# Point mutations in a minibinder against a Kribbella sensory transduction regulator

The target was a sensory transduction regulator from Kribbella.

Target sequence: MDKEWGPDPDASEWLPLDITGEALASEEMDRIRALLEPLTAYDGGMLWDSESTTLTVQMTTEDALQQARLLLLVTSPTWLRVLFVQVQYSAEELQELSSRLLEHQTTWTGTTGISGGVDHYTNRLVMLVDRNDPQADILIQAINNLNDPRITLDVYS

Starting minibinder: MSWFYAELDDGFEVRVPTRASGRVILKDGAILDVERLSNRVAKARVAYIDRRGRLRRKKAILRLQ

Predicted starting complex, target first:
Amino acid sequence: MDKEWGPDPDASEWLPLDITGEALASEEMDRIRALLEPLTAYDGGMLWDSESTTLTVQMTTEDALQQARLLLLVTSPTWLRVLFVQVQYSAEELQELSSRLLEHQTTWTGTTGISGGVDHYTNRLVMLVDRNDPQADILIQAINNLNDPRITLDVYS
Amino acid sequence: MSWFYAELDDGFEVRVPTRASGRVILKDGAILDVERLSNRVAKARVAYIDRRGRLRRKKAILRLQ
Repeated sequence: MDKEWGPDPDASEWLPLDITGEALASEEMDRIRALLEPLTAYDGGMLWDSESTTLTVQMTTEDALQQARLLLLVTSPTWLRVLFVQVQYSAEELQELSSRLLEHQTTWTGTTGISGGVDHYTNRLVMLVDRNDPQADILIQAINNLNDPRITLDVYS
Repeated sequence: MSWFYAELDDGFEVRVPTRASGRVILKDGAILDVERLSNRVAKARVAYIDRRGRLRRKKAILRLQ
């Protein structure tokens, strides 16, 4: 799915989004994302912790982290703390993996029932299986057989 | 496991793990583009098939369940 959604009359009206604090964090993240655009290939996704007002910038290489620090040189308003952390996989790579596996799961599992997405917190593609699904054992075995270190399986009830 | 949740205006329920972002696939085949705004709130664009078999696209505010 691309960055821009196509026209949808039912989607033209957002529910009220302008909640104090949340709208501000989104604007700050958008500004920082724009400043970091040259580093998109190394970007592991940003993490936001509203309790500590901390934004974590994640990059796959130390050189990209150093460049991110320089690009954010006029860096934080007094209320924003920015941390820089190296991660193993880019968000772009994990999203490409998700598109290949989750969006075409019948191809390699023979069935459906896996949910999930990119987990920037653990820098992995998370795959979720409902333990109560009649197909759960088939799905779990198929996921484990991938033997891909970029994937985290989470079985839930 | 923590979940962001919303019920859309046609009754469709959206539940997403709080750690998943960007493109998220739900068990029923719905596809979301999720942006986390805080520990308690995310916004999402949701694409799903309604009960009449038609593709729907909605924007939603998801809240910690």

All structures and binding effects described here were computed, not measured.

## D33L

Relative to the starting design, D33L gave a poorer predicted binder. The binder's Asp33, on strand 4, had rested against target Trp5. Leucine might seem a natural partner for that aromatic ring, but the candidate could not be placed reliably on the target, leaving the cause unclear. The starting design remained the current lead.

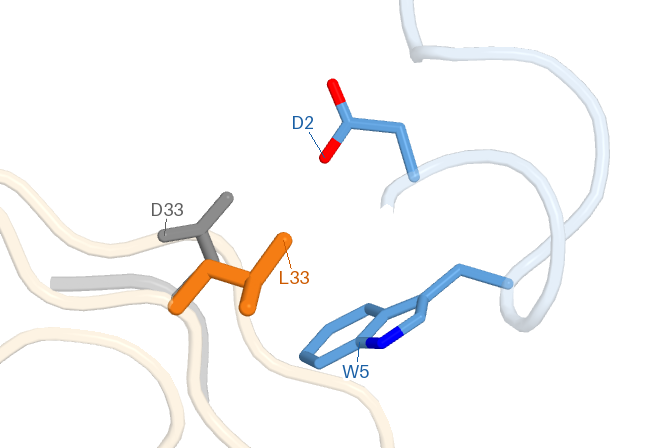
D33L with target Asp2 and Trp5, showing the old side chain in gray, the new one in orange and target residues in blue. Each close-up shows one of several predicted models, with close polar atoms joined by dashes; a bond that most other predictions lack is treated as absent in the text.

## A47W

Built from the current lead, the A47W candidate was predicted to bind more weakly. Ala47, on binder strand 5, had also touched target Trp5. With tryptophan there, no dependable complex emerged, perhaps because so large a ring could not fit where a methyl group had been.

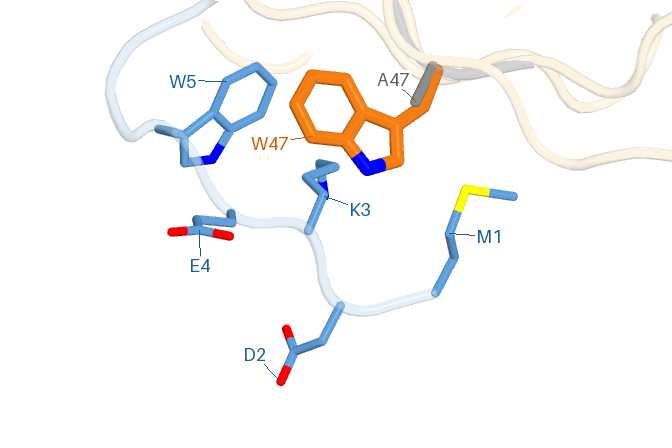
A47W with target residues Met1 through Trp5.

## A47I

A47I brought essentially no predicted change from the current lead. Isoleucine preserved the contact with target Trp5, and elsewhere binder Ala20 met target Gly117. Position 47 apparently tolerated moderate extra bulk without profiting from it, so alanine stayed.

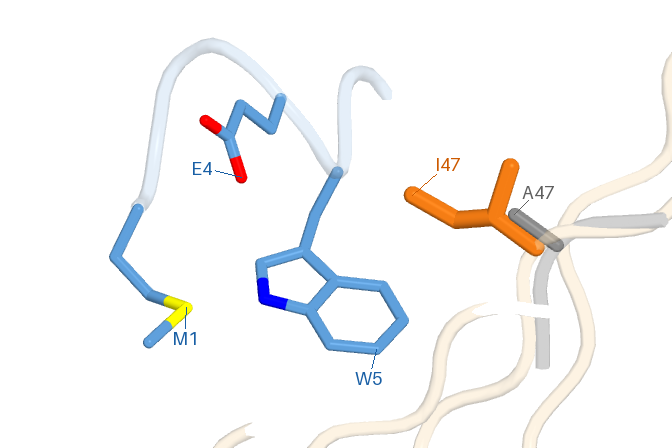
A47I with target Met1, Glu4 and Trp5.

## L26R

Compared with the current lead, L26R weakened modelled binding. Leu26, on binder strand 3, had only grazed target Ser115, yet the arginine candidate had no well-defined placement. So faint a contact did not explain the loss, though leucine may have supported the binder's own fold.

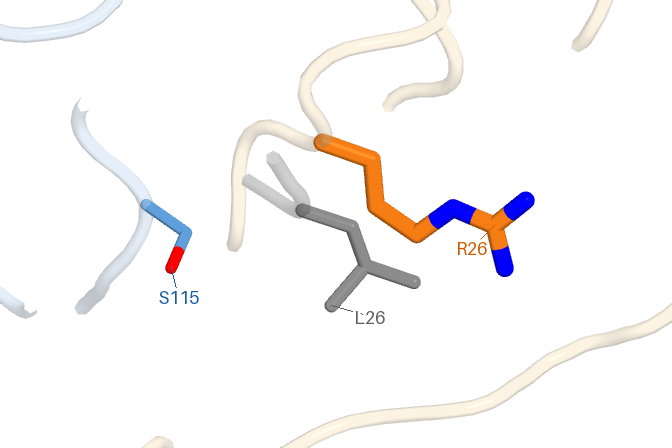
L26R with target Ser115.

## R56Y

The R56Y candidate came out weaker than the current lead in the predictions. Arg56, on binder strand 6, had formed a salt bridge with target Asp10. Tyrosine could offer that carboxylate no positive charge, which may be why the bound arrangement became uncertain.

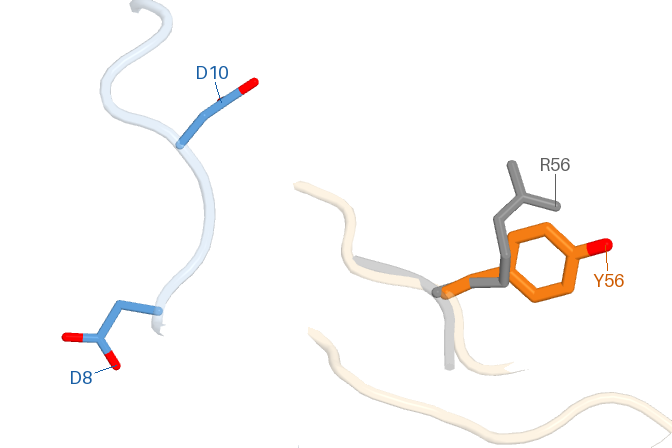
R56Y with target Asp8 and Asp10.

## R57K

For R57K, the computed result was about level with the current lead, and the mutation was not kept. Binder Arg57 had lain against target Trp5 and Asp8, with a backbone hydrogen bond to the latter. Lysine merely brushed target Glu4, while binder Ala20 reached target Gly117. The arginine's contacts therefore seemed dispensable.

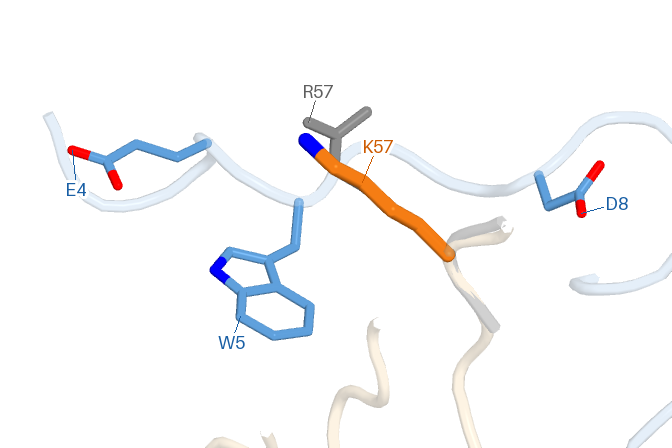
R57K with target Glu4, Trp5 and Asp8.

## K27P

Relative to the current lead, K27P lowered predicted affinity. Lys27, in a binder loop, had touched target Gly113 and formed salt bridges with Asp130 and Asp133. The proline candidate yielded no trustworthy complex. Proline both removed the charge facing this acidic patch and restricted the backbone, and either could have been responsible.

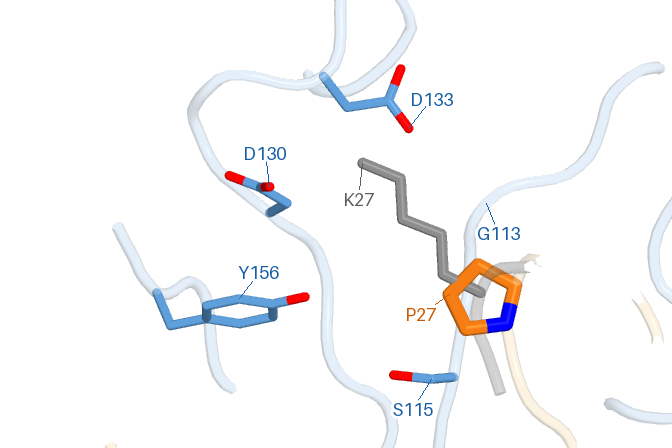
K27P with target Gly113, Ser115, Asp130, Asp133 and Tyr156.

## L26F

Made from the current lead, the L26F candidate was the weaker binder in the models. Binder Leu26 had made only glancing contact with target Ser115, and phenylalanine left the binding mode unresolved. Since charged and aromatic replacements both fared worse, leucine's size and shape probably mattered beyond its hydrophobicity.

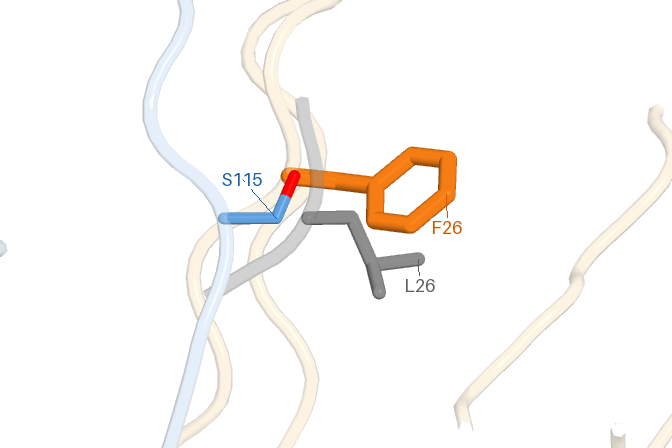
L26F with target Ser115.

## R19N

R19N was a predicted step back from the current lead. Arg19, in a binder loop, had leaned on target Asp119, whereas the asparagine candidate found no convincing fit. Its short, neutral side chain may have lacked the reach and surface to engage this patch.

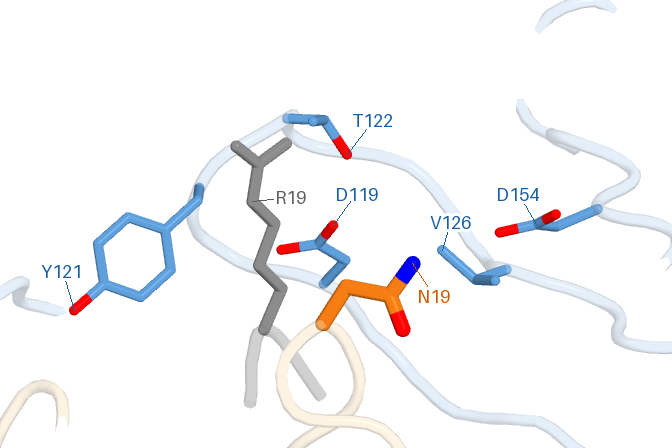
R19N with target Asp119, Tyr121, Thr122, Val126 and Asp154.

## R57S

Against the current lead, R57S made a better predicted binder. Serine gave up binder Arg57's contacts with target Trp5 and Asp8 and formed no lasting ones of its own. Binder Ala20 gained contact with target Gly117, but that had also happened with A47I and R57K, without benefit. The contacts thus left the gain unexplained. This candidate became the current lead.

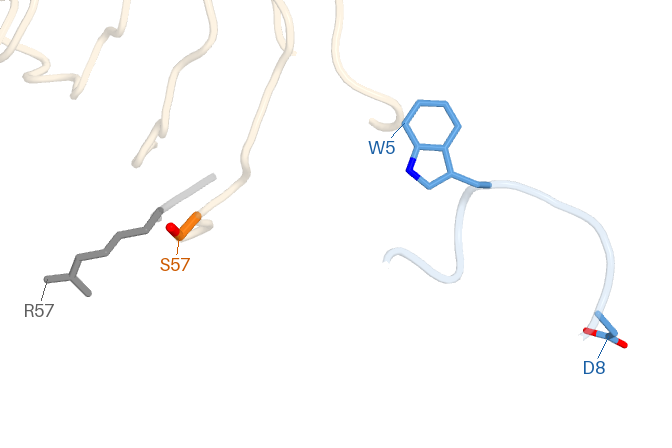
R57S with target Trp5 and Asp8.

## E35F

Built on the R57S lead, the E35F candidate was predicted to be far weaker and was set aside. In that lead, Glu35 on binder strand 4 had sat near the like charge of target Asp30 but formed a salt bridge with target Arg33. Phenylalanine produced no credible complex, suggesting that the polar pairing outweighed any relief from repulsion.

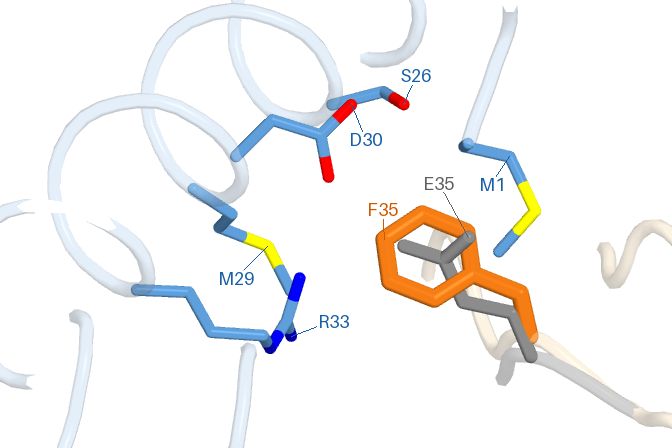
E35F with target Met1, Ser26, Met29, Asp30 and Arg33.

## L55P

L55P amounted to no real change in computed binding and was not carried forward. Neither leucine nor proline at this position on binder strand 6 engaged the target consistently. Proline often disrupts strands, but here it appeared to be tolerated.

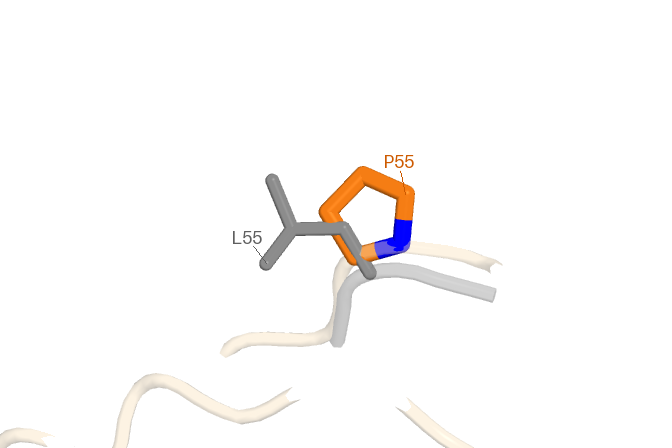
L55P, with the old binder laid onto the new pose and no target residue close enough to draw.

## R19F

Relative to the current lead, R19F strengthened predicted binding. In that lead, binder Arg19 had formed salt bridges with target Asp119 and Asp154. Phenylalanine instead settled against target Val118, Asp119 and Val126, suggesting that covering nonpolar surface was worth more here than pairing charges.

Other contacts shifted too and may have contributed. Binder Arg36 gained a hydrogen bond to the backbone of target Trp48, and binder Asn39 to target Asp49. Binder Ala20 left target Gly117, and binder Ser21 lost its hydrogen bonds to target His120 and the Val118 backbone. R19F/R57S became the current lead.

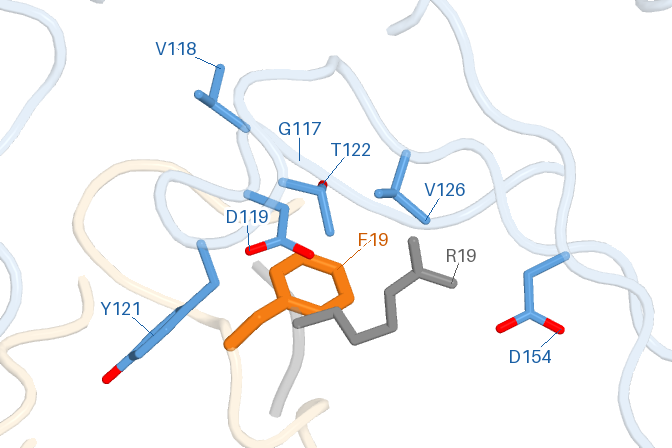
R19F with nearby target residues, including Val118, Asp119, Val126 and Asp154.

## A20L

The A20L candidate, built from the current lead, was the stronger binder by prediction. Ala20, in the binder loop, had no persistent target contact in that lead, whereas leucine lay across target Gly116, Gly117 and Asp119. Glycines leave the backbone exposed, and the longer side chain plausibly filled the space above them.

The gain came although binder Met1 parted from target Asp154, binder Phe19 from target Val118, and binder Asn39 from target Asp49. R19F/A20L/R57S became the current lead.

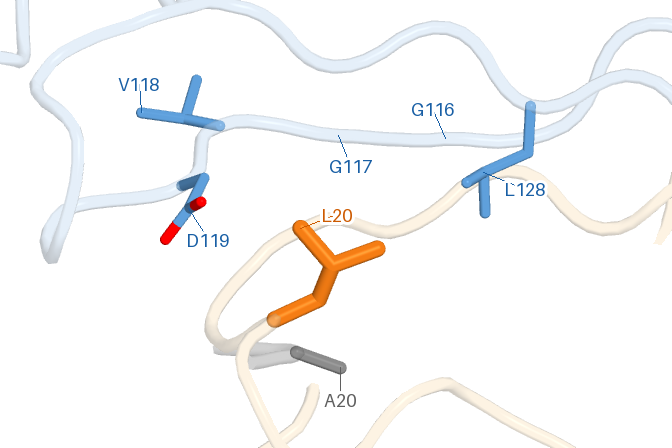
A20L with target Gly116, Gly117, Val118, Asp119 and Leu128.

## R15E

R15E registered no appreciable predicted change from the current lead, and arginine was retained. Neither residue at this position on binder strand 2 held a stable contact with the target, which probably explained why even a charge reversal mattered so little.

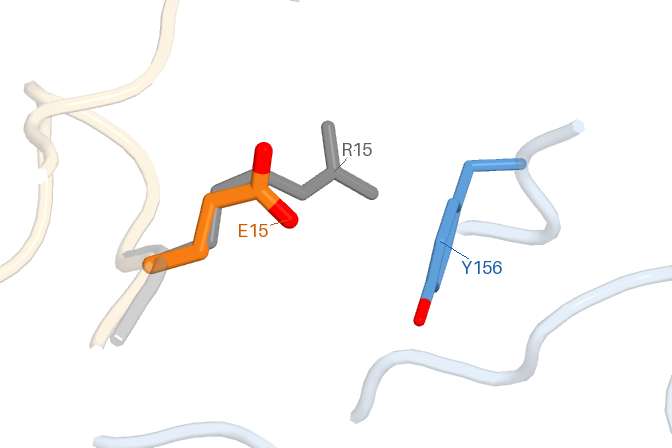
R15E with target Tyr156.

## V24Y

Compared with the current lead, V24Y made a far poorer predicted binder. Val24, on binder strand 3, had scarcely reached target Gly116. Tyrosine hydrogen-bonded to target Ser115 and pressed against Gly116 and Leu128. However, binder Leu20 lost its hold on target Gly116 and Gly117, and binder Arg23 its close packing with target Glu103. The ring seemed to win its contacts by displacing more valuable ones, and valine stayed.

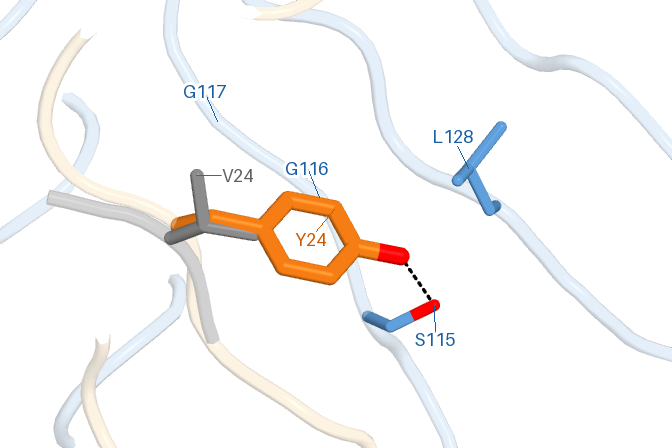
V24Y with target Ser115, Gly116, Gly117 and Leu128.

## F19H

Derived from the current lead, the F19H candidate was modelled as the weaker binder and was not kept. Binder Phe19 had covered target Asp119, Tyr121 and Val126, while histidine offered only a hydrogen bond to Asp119. Together with the arginine and asparagine results, this suggested that the patch rewarded a broad hydrophobic face over polar bonding.

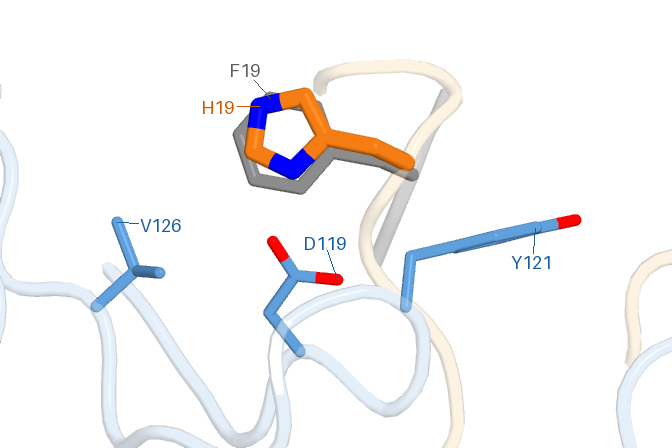
F19H with target Asp119, Tyr121 and Val126.

## The final design and what the target wants

The best candidate overall was R19F/A20L/R57S, predicted to bind far better than the starting design, with a confidently modelled interface.

Final minibinder: MSWFYAELDDGFEVRVPTFLSGRVILKDGAILDVERLSNRVAKARVAYIDRRGRLRSKKAILRLQ

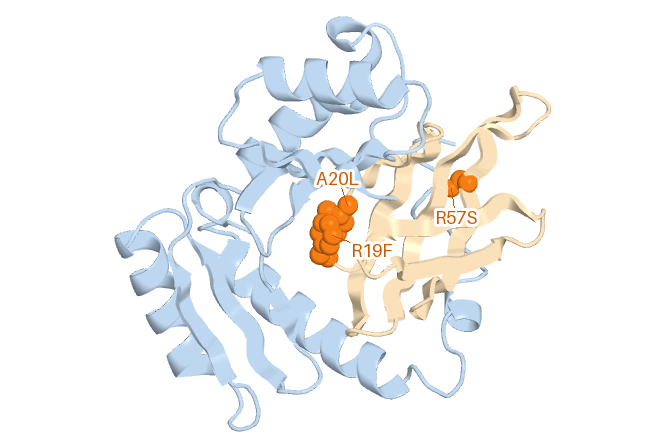
The whole final complex, with the target in pale blue, the binder in pale orange and the R19F/A20L/R57S side chains as orange spheres.

The predictions favored hydrophobic side chains in the binder loop facing the target's strands: phenylalanine at 19 against target Asp119, Tyr121 and Val126, and leucine at 20 over target Gly116 and Gly117. Nearby, binder Ile25 paired its backbone with target Gly116 and touched Leu102 and Glu103, while binder Arg23 formed a salt bridge with that glutamate. Farther away, binder Leu37 met target Glu22 and Ser26, and binder Lys43, Lys59 and Ile61 gathered at target Trp14. These supporting positions were never mutated, so their preferences remained untested.

The predictions also favored keeping binder Lys27 opposite target Asp130, and binder Glu35, which hydrogen-bonded to target Ser26 in the final model. Binder Leu26, Asp33 and Arg56 each fared better than the replacements tried, and serine was preferred at 57 despite making no steady contact.

The changes to avoid, by these predictions, were large aromatics at binder positions 24, 26, 35 and 47, polar residues at 19, and loss of the charges at 27, 33, 35 and 56. Added bulk appeared most useful where it covered open target surface without displacing the packing around target Gly116 and Gly117.